Scientist: The surface this binder covers takes in a short strand, a helical stretch and several loops of the beta subunit of an aromatic-ring-hydroxylating dioxygenase from Pseudomonadota.

The target is: MPDPIATSITTDLLHAECRCLDDRDWGAWLELYTPDAVYWVPSWRDEYAQTSDPDTEISQIHHDSRRGLEERVMRLQSGKSVTAMPLPRTTHFVSNIEASFESADAITARANWMVLVYNPRTEKQHSNFGRYELGLLKSGSGWRFARKTIRLQNDRVPALIDFYTL

The starting minibinder, 75 residues long, is: MRIYEAEGYSEVKVQLYKNYFLVAVKKKGSSSYWTIRADDVDENISEEELEELVKKLIRENDLSKDKNLKLRRIR

The predicted pose of the binder on its target:
């Protein structure tokens, strides 16, 4: 059963994430995650099922700590990829957020999400959408993501997808 | 799942699914995988064709500057 306080906490964190991603505030975005956060984007195995074991099946993205997200940000900021092509423009939306406390310092949650993505060089638009499955921990100065699973409902994606379009 | 050896990489893995495949690469010294998706690939693709496609994908996505990238399947 959803808890109003846990839901409010989760909503605030998700709104902060959407703002950081859409504003390209990568440092602030990383601080929304705990150092040991698990970030997982499963693949679709076929038209029926997503992959379920990141150890034996290849995911779109899987990191077992924030270090992997830090590496993605560093690659993005390396200058070569960024200076060769403008980043796509994004607007993230989240809704249908439901959360409950697992303990005083731990929340489990789910939400619907969608991002509209516009590539200014090709002038093409696409969307990614689906479900977030979340674990939050009370850590440091507030609540952070300790686990984020991003289940894409659109199984045809660009050859490379990355955190700023998810 | 197929596993390849390539200079500069600690892991190169390829997973064929019915309508597409994924290439997961981990550069030496990196703590994370980078995954490239290729759509509309026949699951019965020959090993030679798959290797050339994988090399192409790695080059096209700026994951290697080595124009002579060599892959050797080890599993």
């Amino acid at each position: 059963m959803p808890d109003p306080i846990a839901t409010s906490i989760t909503t605030d964190l998700l709104h902060a994430e959407c703002r950081c991603l859409d504003d390209r505030d990568w440092g602030a975005w990383l601080e929304l995650y705990t150092p040991d956060a698990v970030y997982w984007v499963p693949s679709w195995r076929d038209e029926y099922a997503q992959t379920s074991d990141p150890d034996t099946e290849i995911s779109q993205i899987h990191h077992d700590s924030r270090r992997g997200l830090e590496e993605r940000v560093m690659r993005l900021q390396s200058g070569k990829s960024v200076t060769a092509m403008p980043l796509p423009r994004t607007t993230h939306f989240v809704s249908n957020i439901e959360a409950s406390f697992e303990s005083a310092d731990a929340i489990t949650a789910r939400a619907n999400w969608m991002v509209l993505v516009y590539n200014p060089r090709t002038e093409k638009q696409h969307s990614n959408f689906g479900r977030y499955e979340l674990g939050l921990l009370k850590s440091g100065s507030g609540w952070r993501f300790a686990r984020k699973t991003i289940r894409l409902q659109n199984d045809r994606v660009p050859a490379l997808i990355d955190f700023y379009t998810l | 799942m197929r596993i390849y050896e390539a200079e500069g990489y600690s892991e190169v893995k390829v997973q064929l699914y019915k309508n597409y495949f994924l290439v997961a690469v981990k550069k030496k010294g990196s703590s994370s995988y980078w995954t490239i998706r290729a759509d509309d690939v026949d699951e019965n693709i020959s090993e030679e064709e798959l290797e050339e496609l994988v090399k192409k994908l790695i080059r096209e996505n700026d994951l290697s500057k080595d124009k002579n990238l060599k892959l050797r399947r080890i599993r």

Colleague: Every structure and binding effect here is a computed judgment, not a measurement. Substitutions are always in the binder, and the contact partners we name are the target's.

Scientist: The first round makes Y20F, L22K and T35N. Tyr20 hydrogen-bonds to Trp44's backbone, Leu22 rests against Ile58, and Thr35 bonds to the Ser59 and Gln60 backbone. Is the variant predicted to hold on as well as before?

Colleague: No, less well, and no reliable placement emerges. Losing a hydroxyl and putting charge against hydrophobic Ile58 could both hurt. The starting design stays.

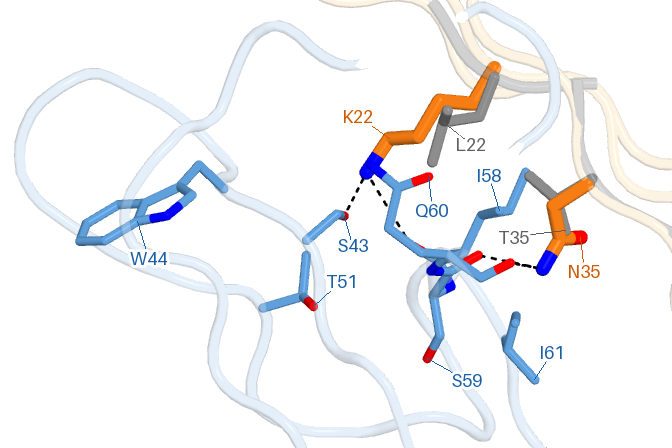
T35N and L22K near target Ile58, Ser59 and Gln60, with old side chains gray, new ones orange and target residues blue. The close-ups each come from a single predicted structure, whose polar contacts are dashed; the text goes by what most predictions agree on, which may be fewer bonds.

Scientist: Next come Y20R, W34Y and R37S. Tyr20 meets Trp44, Trp34 lies against Arg72 and Arg75, and Arg37 contacts Asp155, Val157 and Ala159. Would this variant outcompete the running best?

Colleague: Plausibly yes, by a large predicted margin, so all three carry forward. Binder Arg20 forms a salt bridge with Asp155, Tyr34 adds Leu160, and Ser37 hydrogen-bonds to Gln60. Better charge pairing may help, though the credit is shared.

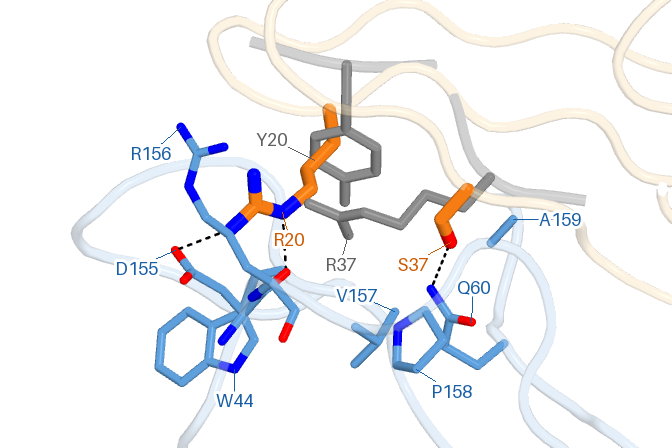
R37S and Y20R near target Gln60, Asp155 and Ala159.

Scientist: Tyr34 now touches Arg72, Arg75 and Leu160, and Asn61 touches Leu160. Do Y34R and N61T improve complementarity?

Colleague: No, predicted binding worsens. Thr61 keeps its contact, but Arg34 only grazes Leu160. The target's arginines probably disfavor another positive charge.

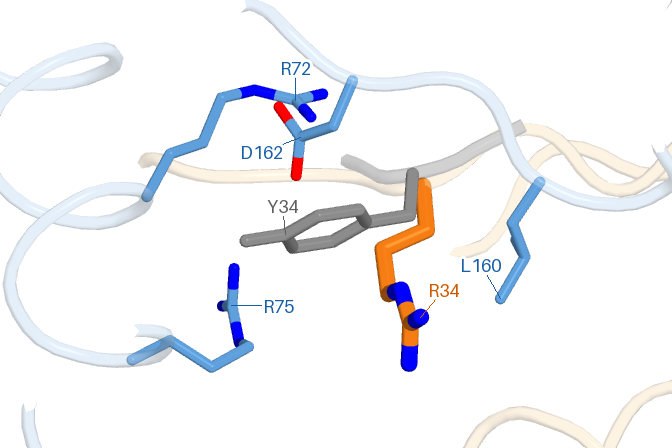
Y34R near target Arg72, Arg75 and Leu160.

Scientist: Take R20E, D40Q and N61Y. Arg20 pairs with Asp155, Asp40 with Arg156, and Asn61 meets Leu160. Is it true that this variant binds more poorly?

Colleague: Yes, far more poorly by prediction, with no dependable pose. Removing the charge pairs and placing glutamate near Asp155 likely contribute.

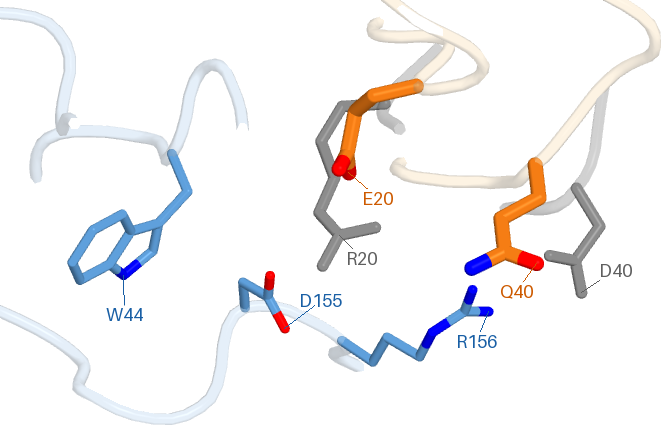
R20E and D40Q, laid onto the earlier pose, near target Asp155 and Arg156.

Scientist: Are R20Y, Y34W and N61H bad news for binding? The old residues touch Asp155, the Arg72 and Arg75 pair, and Leu160, respectively.

Colleague: Yes, the prediction is weaker. Tyr20 returns to Trp44, Trp34 lacks Leu160, and His61 shifts to Arg75 and Thr83. The missing Asp155 salt bridge may matter.

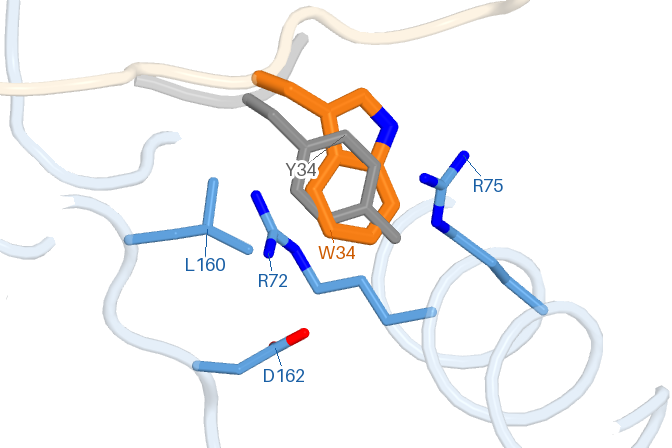
Y34W near target Arg72, Arg75 and Leu160.

Scientist: Lys13 brushes Ile58, Thr35 bonds to the Ser59 and Gln60 backbone, and Ser37 bonds to Gln60 and Ala159. True or false: K13L, T35Q and S37W would favor binding.

Colleague: False; they are expected to disfavor it greatly, and the binder's position becomes uncertain. Larger side chains may crowd this closely fitted strand.

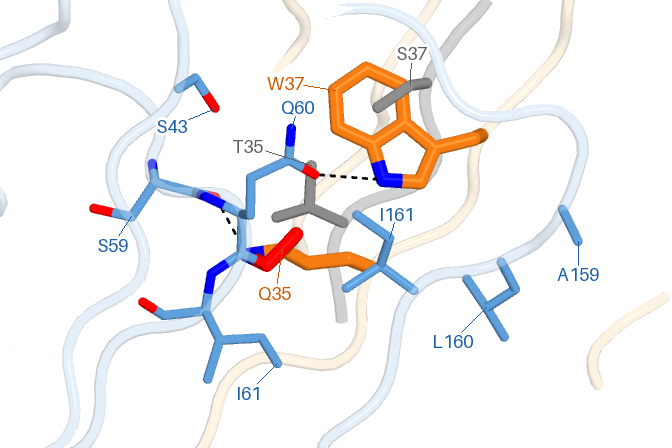
T35Q and S37W near target Ser59, Gln60 and Ala159.

Scientist: Now Y17F, R20Q and L63M. Tyr17 leans on Arg45 and Thr51, Arg20 pairs with Asp155, and Leu63 has no lasting partner. Does the variant hold on as well?

Colleague: No, its predicted hold is far weaker, without a trustworthy pose. Glutamine cannot form the salt bridge, although Tyr17's lost hydroxyl could also count.

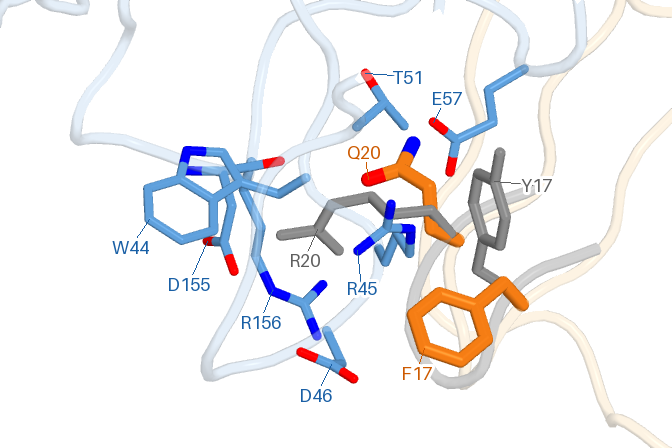
Y17F and R20Q, laid onto the earlier pose, near target Arg45, Thr51 and Asp155.

Scientist: Binder loop residues Ser31 and Ser32 both hydrogen-bond to Glu71. Would a variant with S31A and S32A outcompete the running best?

Colleague: Plausibly yes; it is predicted to bind better and becomes the running best. The backbone bonds to Glu71 survive, Ala31 nestles against Arg67, and Ala32 against Gly68 and Glu71. Binder Tyr33 also gains His62. Small methyl groups seem to suit this helix face, making the hydroxyls dispensable.

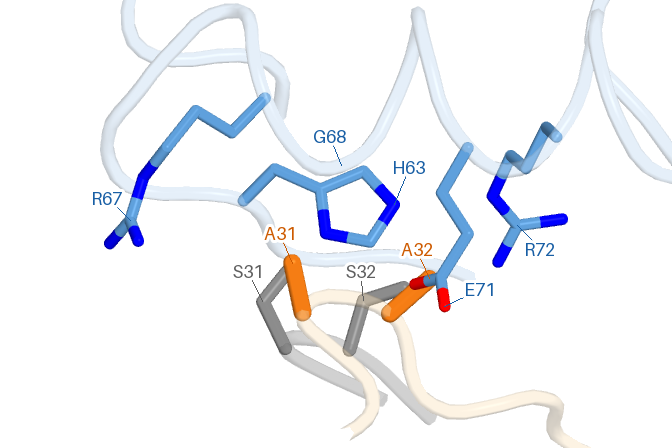
S32A and S31A near target Arg67, Gly68 and Glu71.

Scientist: Tyr17 contacts Arg45 and Thr51, and Tyr34 covers Arg72, Arg75 and Leu160. Do Y17D and Y34N improve the fit?

Colleague: No, computed binding worsens sharply. Both replacements scarcely reach their partners, and binder Asp40 loses its salt bridge. Short polar groups apparently cannot replace broad rings lying along arginines.

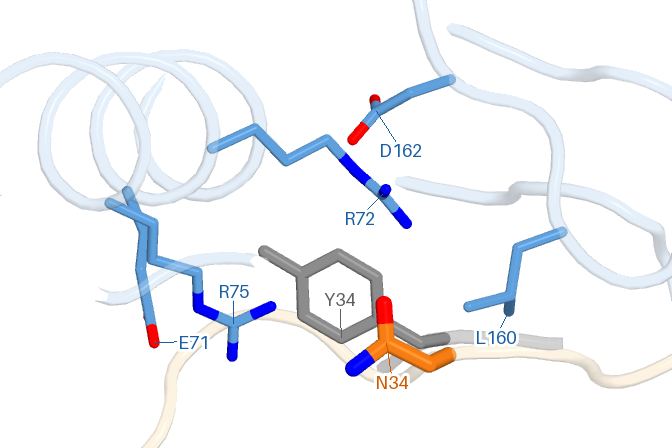
Y34N near target Arg72, Arg75 and Leu160.

Scientist: Consider Y9F, S37N and D39F. Tyr9 has no regular contact, Ser37 bonds to Gln60 and Ala159, and Asp39 pairs with Arg156. Is the variant a poorer binder?

Colleague: No, it is modelled to bind more strongly, and all three are kept. Asn37 retains its bonds, adds another to Ala159's backbone and touches Val157. Phe39 lies against Arg156 and Val157, while Phe9 makes no steady contact. Closer packing plausibly outweighs the lost salt bridge.

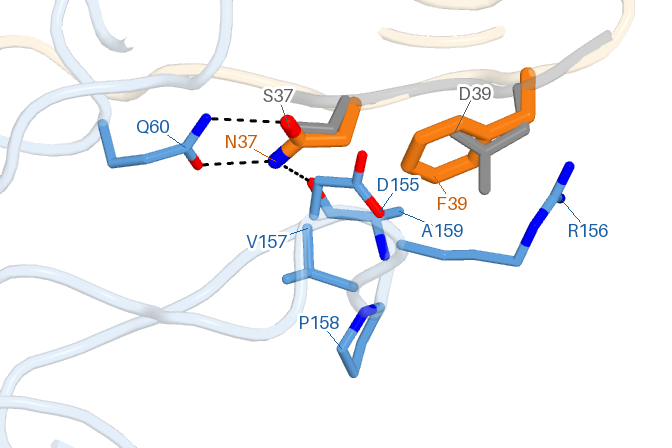
S37N and D39F near target Gln60, Arg156, Val157 and Ala159.

Scientist: Asn37 links Gln60 and Ala159, and Asp62 bonds to Arg75, Val82 and Thr83. Are N37Y and D62G bad news?

Colleague: Yes, binding is expected to weaken. Tyr37 touches Gln60 without hydrogen-bonding to it, and Gly62 only skims Arg75 and Val82. Either loss could be responsible.

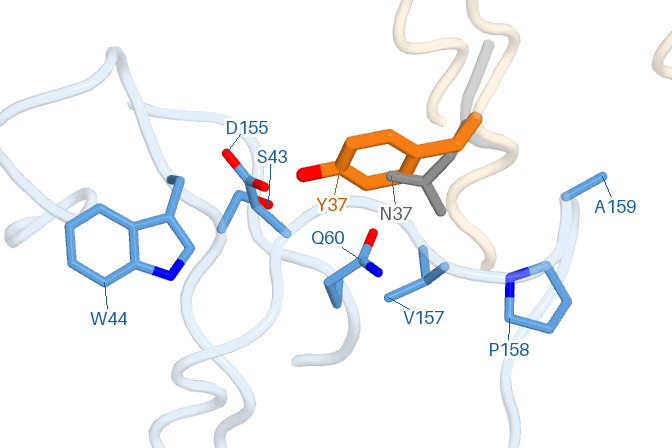
N37Y near target Gln60, Val157 and Ala159.

Scientist: Arg20 engages Trp44 and Asp155, and Asn37 engages Gln60, Val157 and Ala159. True or false: R20K and N37R would favor binding.

Colleague: False; the predicted drop is large. Lys20 keeps the salt bridge and Trp44 bond, but not the packing against Asp155. Arg37 loses the Gln60 bond, and binder Tyr33, Thr35 and Phe39 shed contacts. The long arginine may unsettle the strand.

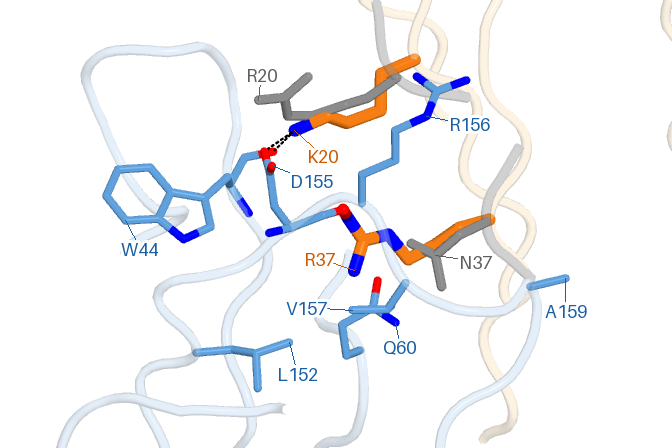
N37R and R20K near target Trp44, Gln60 and Asp155.

Scientist: What about Y33L, I36W and F39N? Tyr33 sits against His62, Ile36 against Ala159, and Phe39 against Arg156 and Val157. Is the hold as good?

Colleague: No, it is predicted to loosen. Leu33 misses His62, Trp36 moves to Leu160, and Asn39 bonds to Val157's backbone instead of packing. The departed rings probably supplied useful surface.

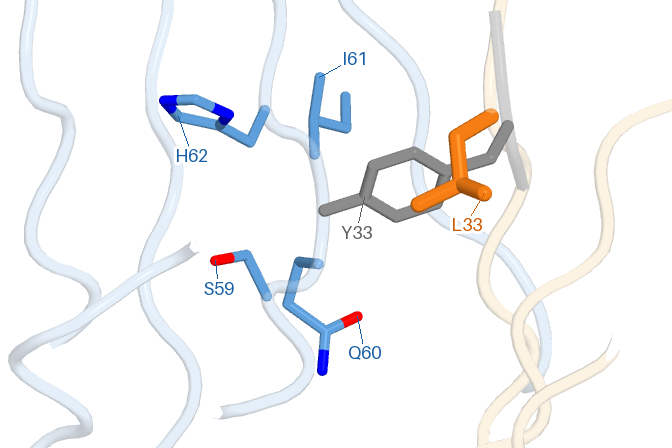
Y33L near target Ile61 and His62.

Scientist: Next are N37S, R59F and D62G. Asn37 bridges Gln60 and Ala159, Arg59 has no stable partner, and Asp62 meets Arg75, Val82 and Thr83. Would this outcompete the running best?

Colleague: Plausibly not; the predictions look evenly matched, so the running best stands. Ser37 preserves the Gln60 bond, Phe59 finds no partner, and Gly62 loses most contacts. That suggests Asp62 is dispensable, and that tyrosine was the likelier problem when N37Y accompanied D62G.

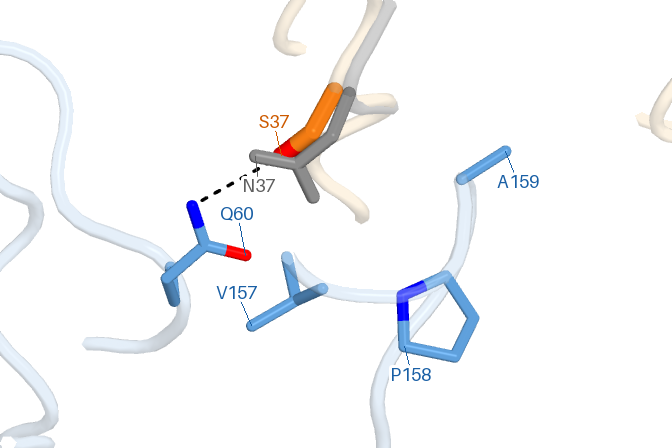
N37S near target Gln60 and Ala159.

Scientist: Do R20Y, N37R and F39D improve complementarity? Arg20 pairs with Asp155, Asn37 bonds to Gln60, and Phe39 covers Arg156 and Val157.

Colleague: No, modelled binding is much worse. Tyr20 keeps only Trp44, and Arg37 sits near the like-charged Arg156. Asp39 pairs with Arg156, but Asp40 stops doing so, so that bridge seems to compensate for little.

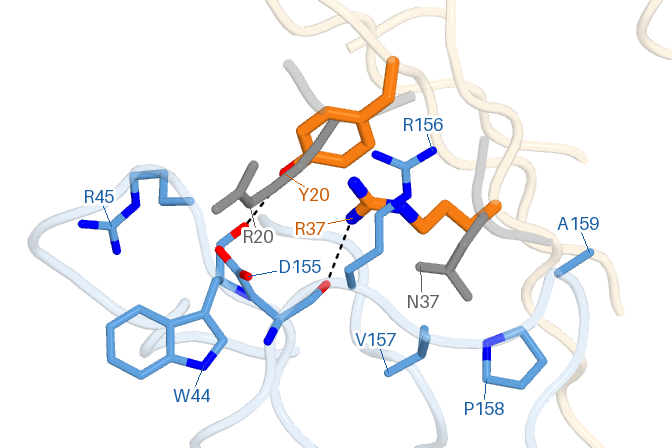
N37R and R20Y near target Trp44, Asp155 and Arg156.

Scientist: Val14 grazes Ile58, Thr35 contacts Ile58, Ser59 and Gln60, and Asn37 bonds to Gln60 and Ala159. Is it true that V14I, T35S and N37M weaken binding?

Colleague: Yes, according to the prediction. Ile14 remains marginal, Ser35 keeps only Gln60, and Met37 loses its Gln60 bond. Threonine's methyl and asparagine's amide may both be missed.

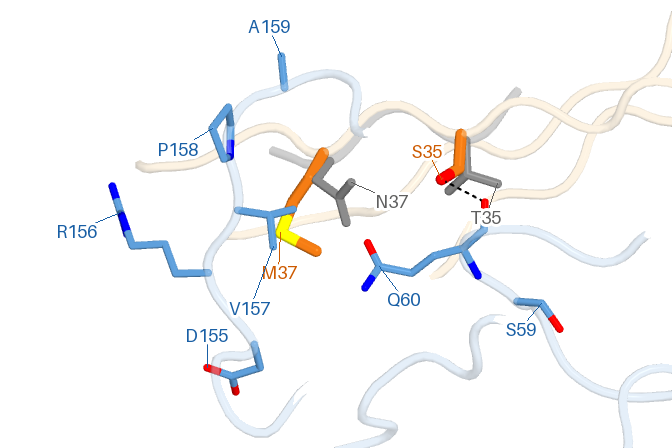
T35S and N37M near target Ser59, Gln60 and Val157.

Scientist: Leu22 rests on Ile58, and Asn37 joins Gln60 to Ala159. Are L22Y and N37F bad news?

Colleague: Yes, expected binding falls, although Tyr22 adds Ser43 and Trp44. Phe37 cannot hydrogen-bond through its side chain, and binder Phe39 loses Val157, which may outweigh those gains.

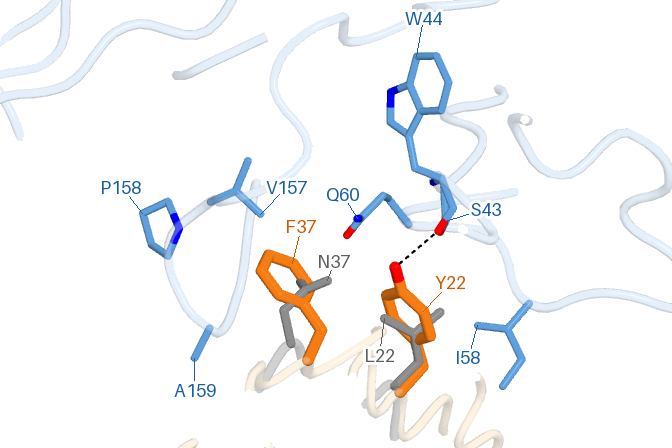
N37F and L22Y near target Trp44, Ile58 and Gln60.

Scientist: Tyr34 covers Arg72 and Arg75, Phe39 covers Arg156 and Val157, and Asp62 meets Arg75, Val82 and Thr83. True or false: Y34E, F39M and D62E would favor binding.

Colleague: False; they are predicted to disfavor it. Glu34 forms a salt bridge with Arg75 but leaves Arg72, Met39 keeps only Arg156, and Glu62 disengages. A charge pair seems insufficient to offset the lost packing.

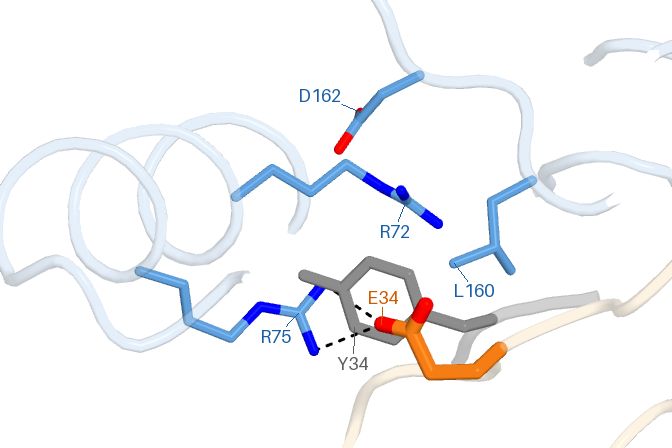
Y34E near target Arg72 and Arg75.

Scientist: Which design is best overall?

Colleague: The one from round ten, carrying Y9F, Y20R, S31A, S32A, W34Y, R37N and D39F. Its modelled interface is confident, and it is predicted to bind far better than the start.

Its sequence is: MRIYEAEGFSEVKVQLYKNRFLVAVKKKGSAAYYTINAFDVDENISEEELEELVKKLIRENDLSKDKNLKLRRIR

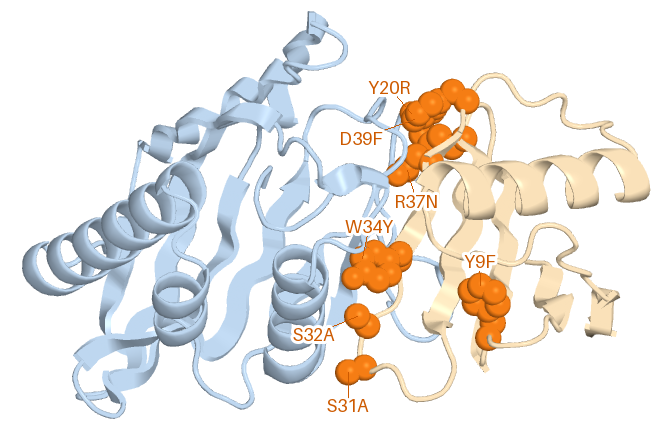
The final complex, with the target pale blue, the binder pale orange and side chains differing from the start as orange spheres.

Scientist: So what does this target want from a binder?

Colleague: Substitutions came in groups, so individual roles are inferred. The predictions favor a binder strand with Thr35 against the target's Ile58 to Gln60, and a small polar residue at 37, asparagine or serine, bonding to Gln60 while its backbone pairs with Ala159. They favor binder Arg20 facing Asp155, Asp40 facing Arg156, and Leu22 against Ile58.

They also favor rings at binder positions 17, 33, 34 and 39, lying against the target's Arg45, His62, Arg72 with Arg75, and Arg156 with Val157, respectively. Alanines suit binder positions 31 and 32 beside Glu71, while position 62 appears more forgiving. They argue against long or bulky side chains at 37, giving up Arg20, and swapping those rings for charged or short polar groups, even where a new salt bridge forms.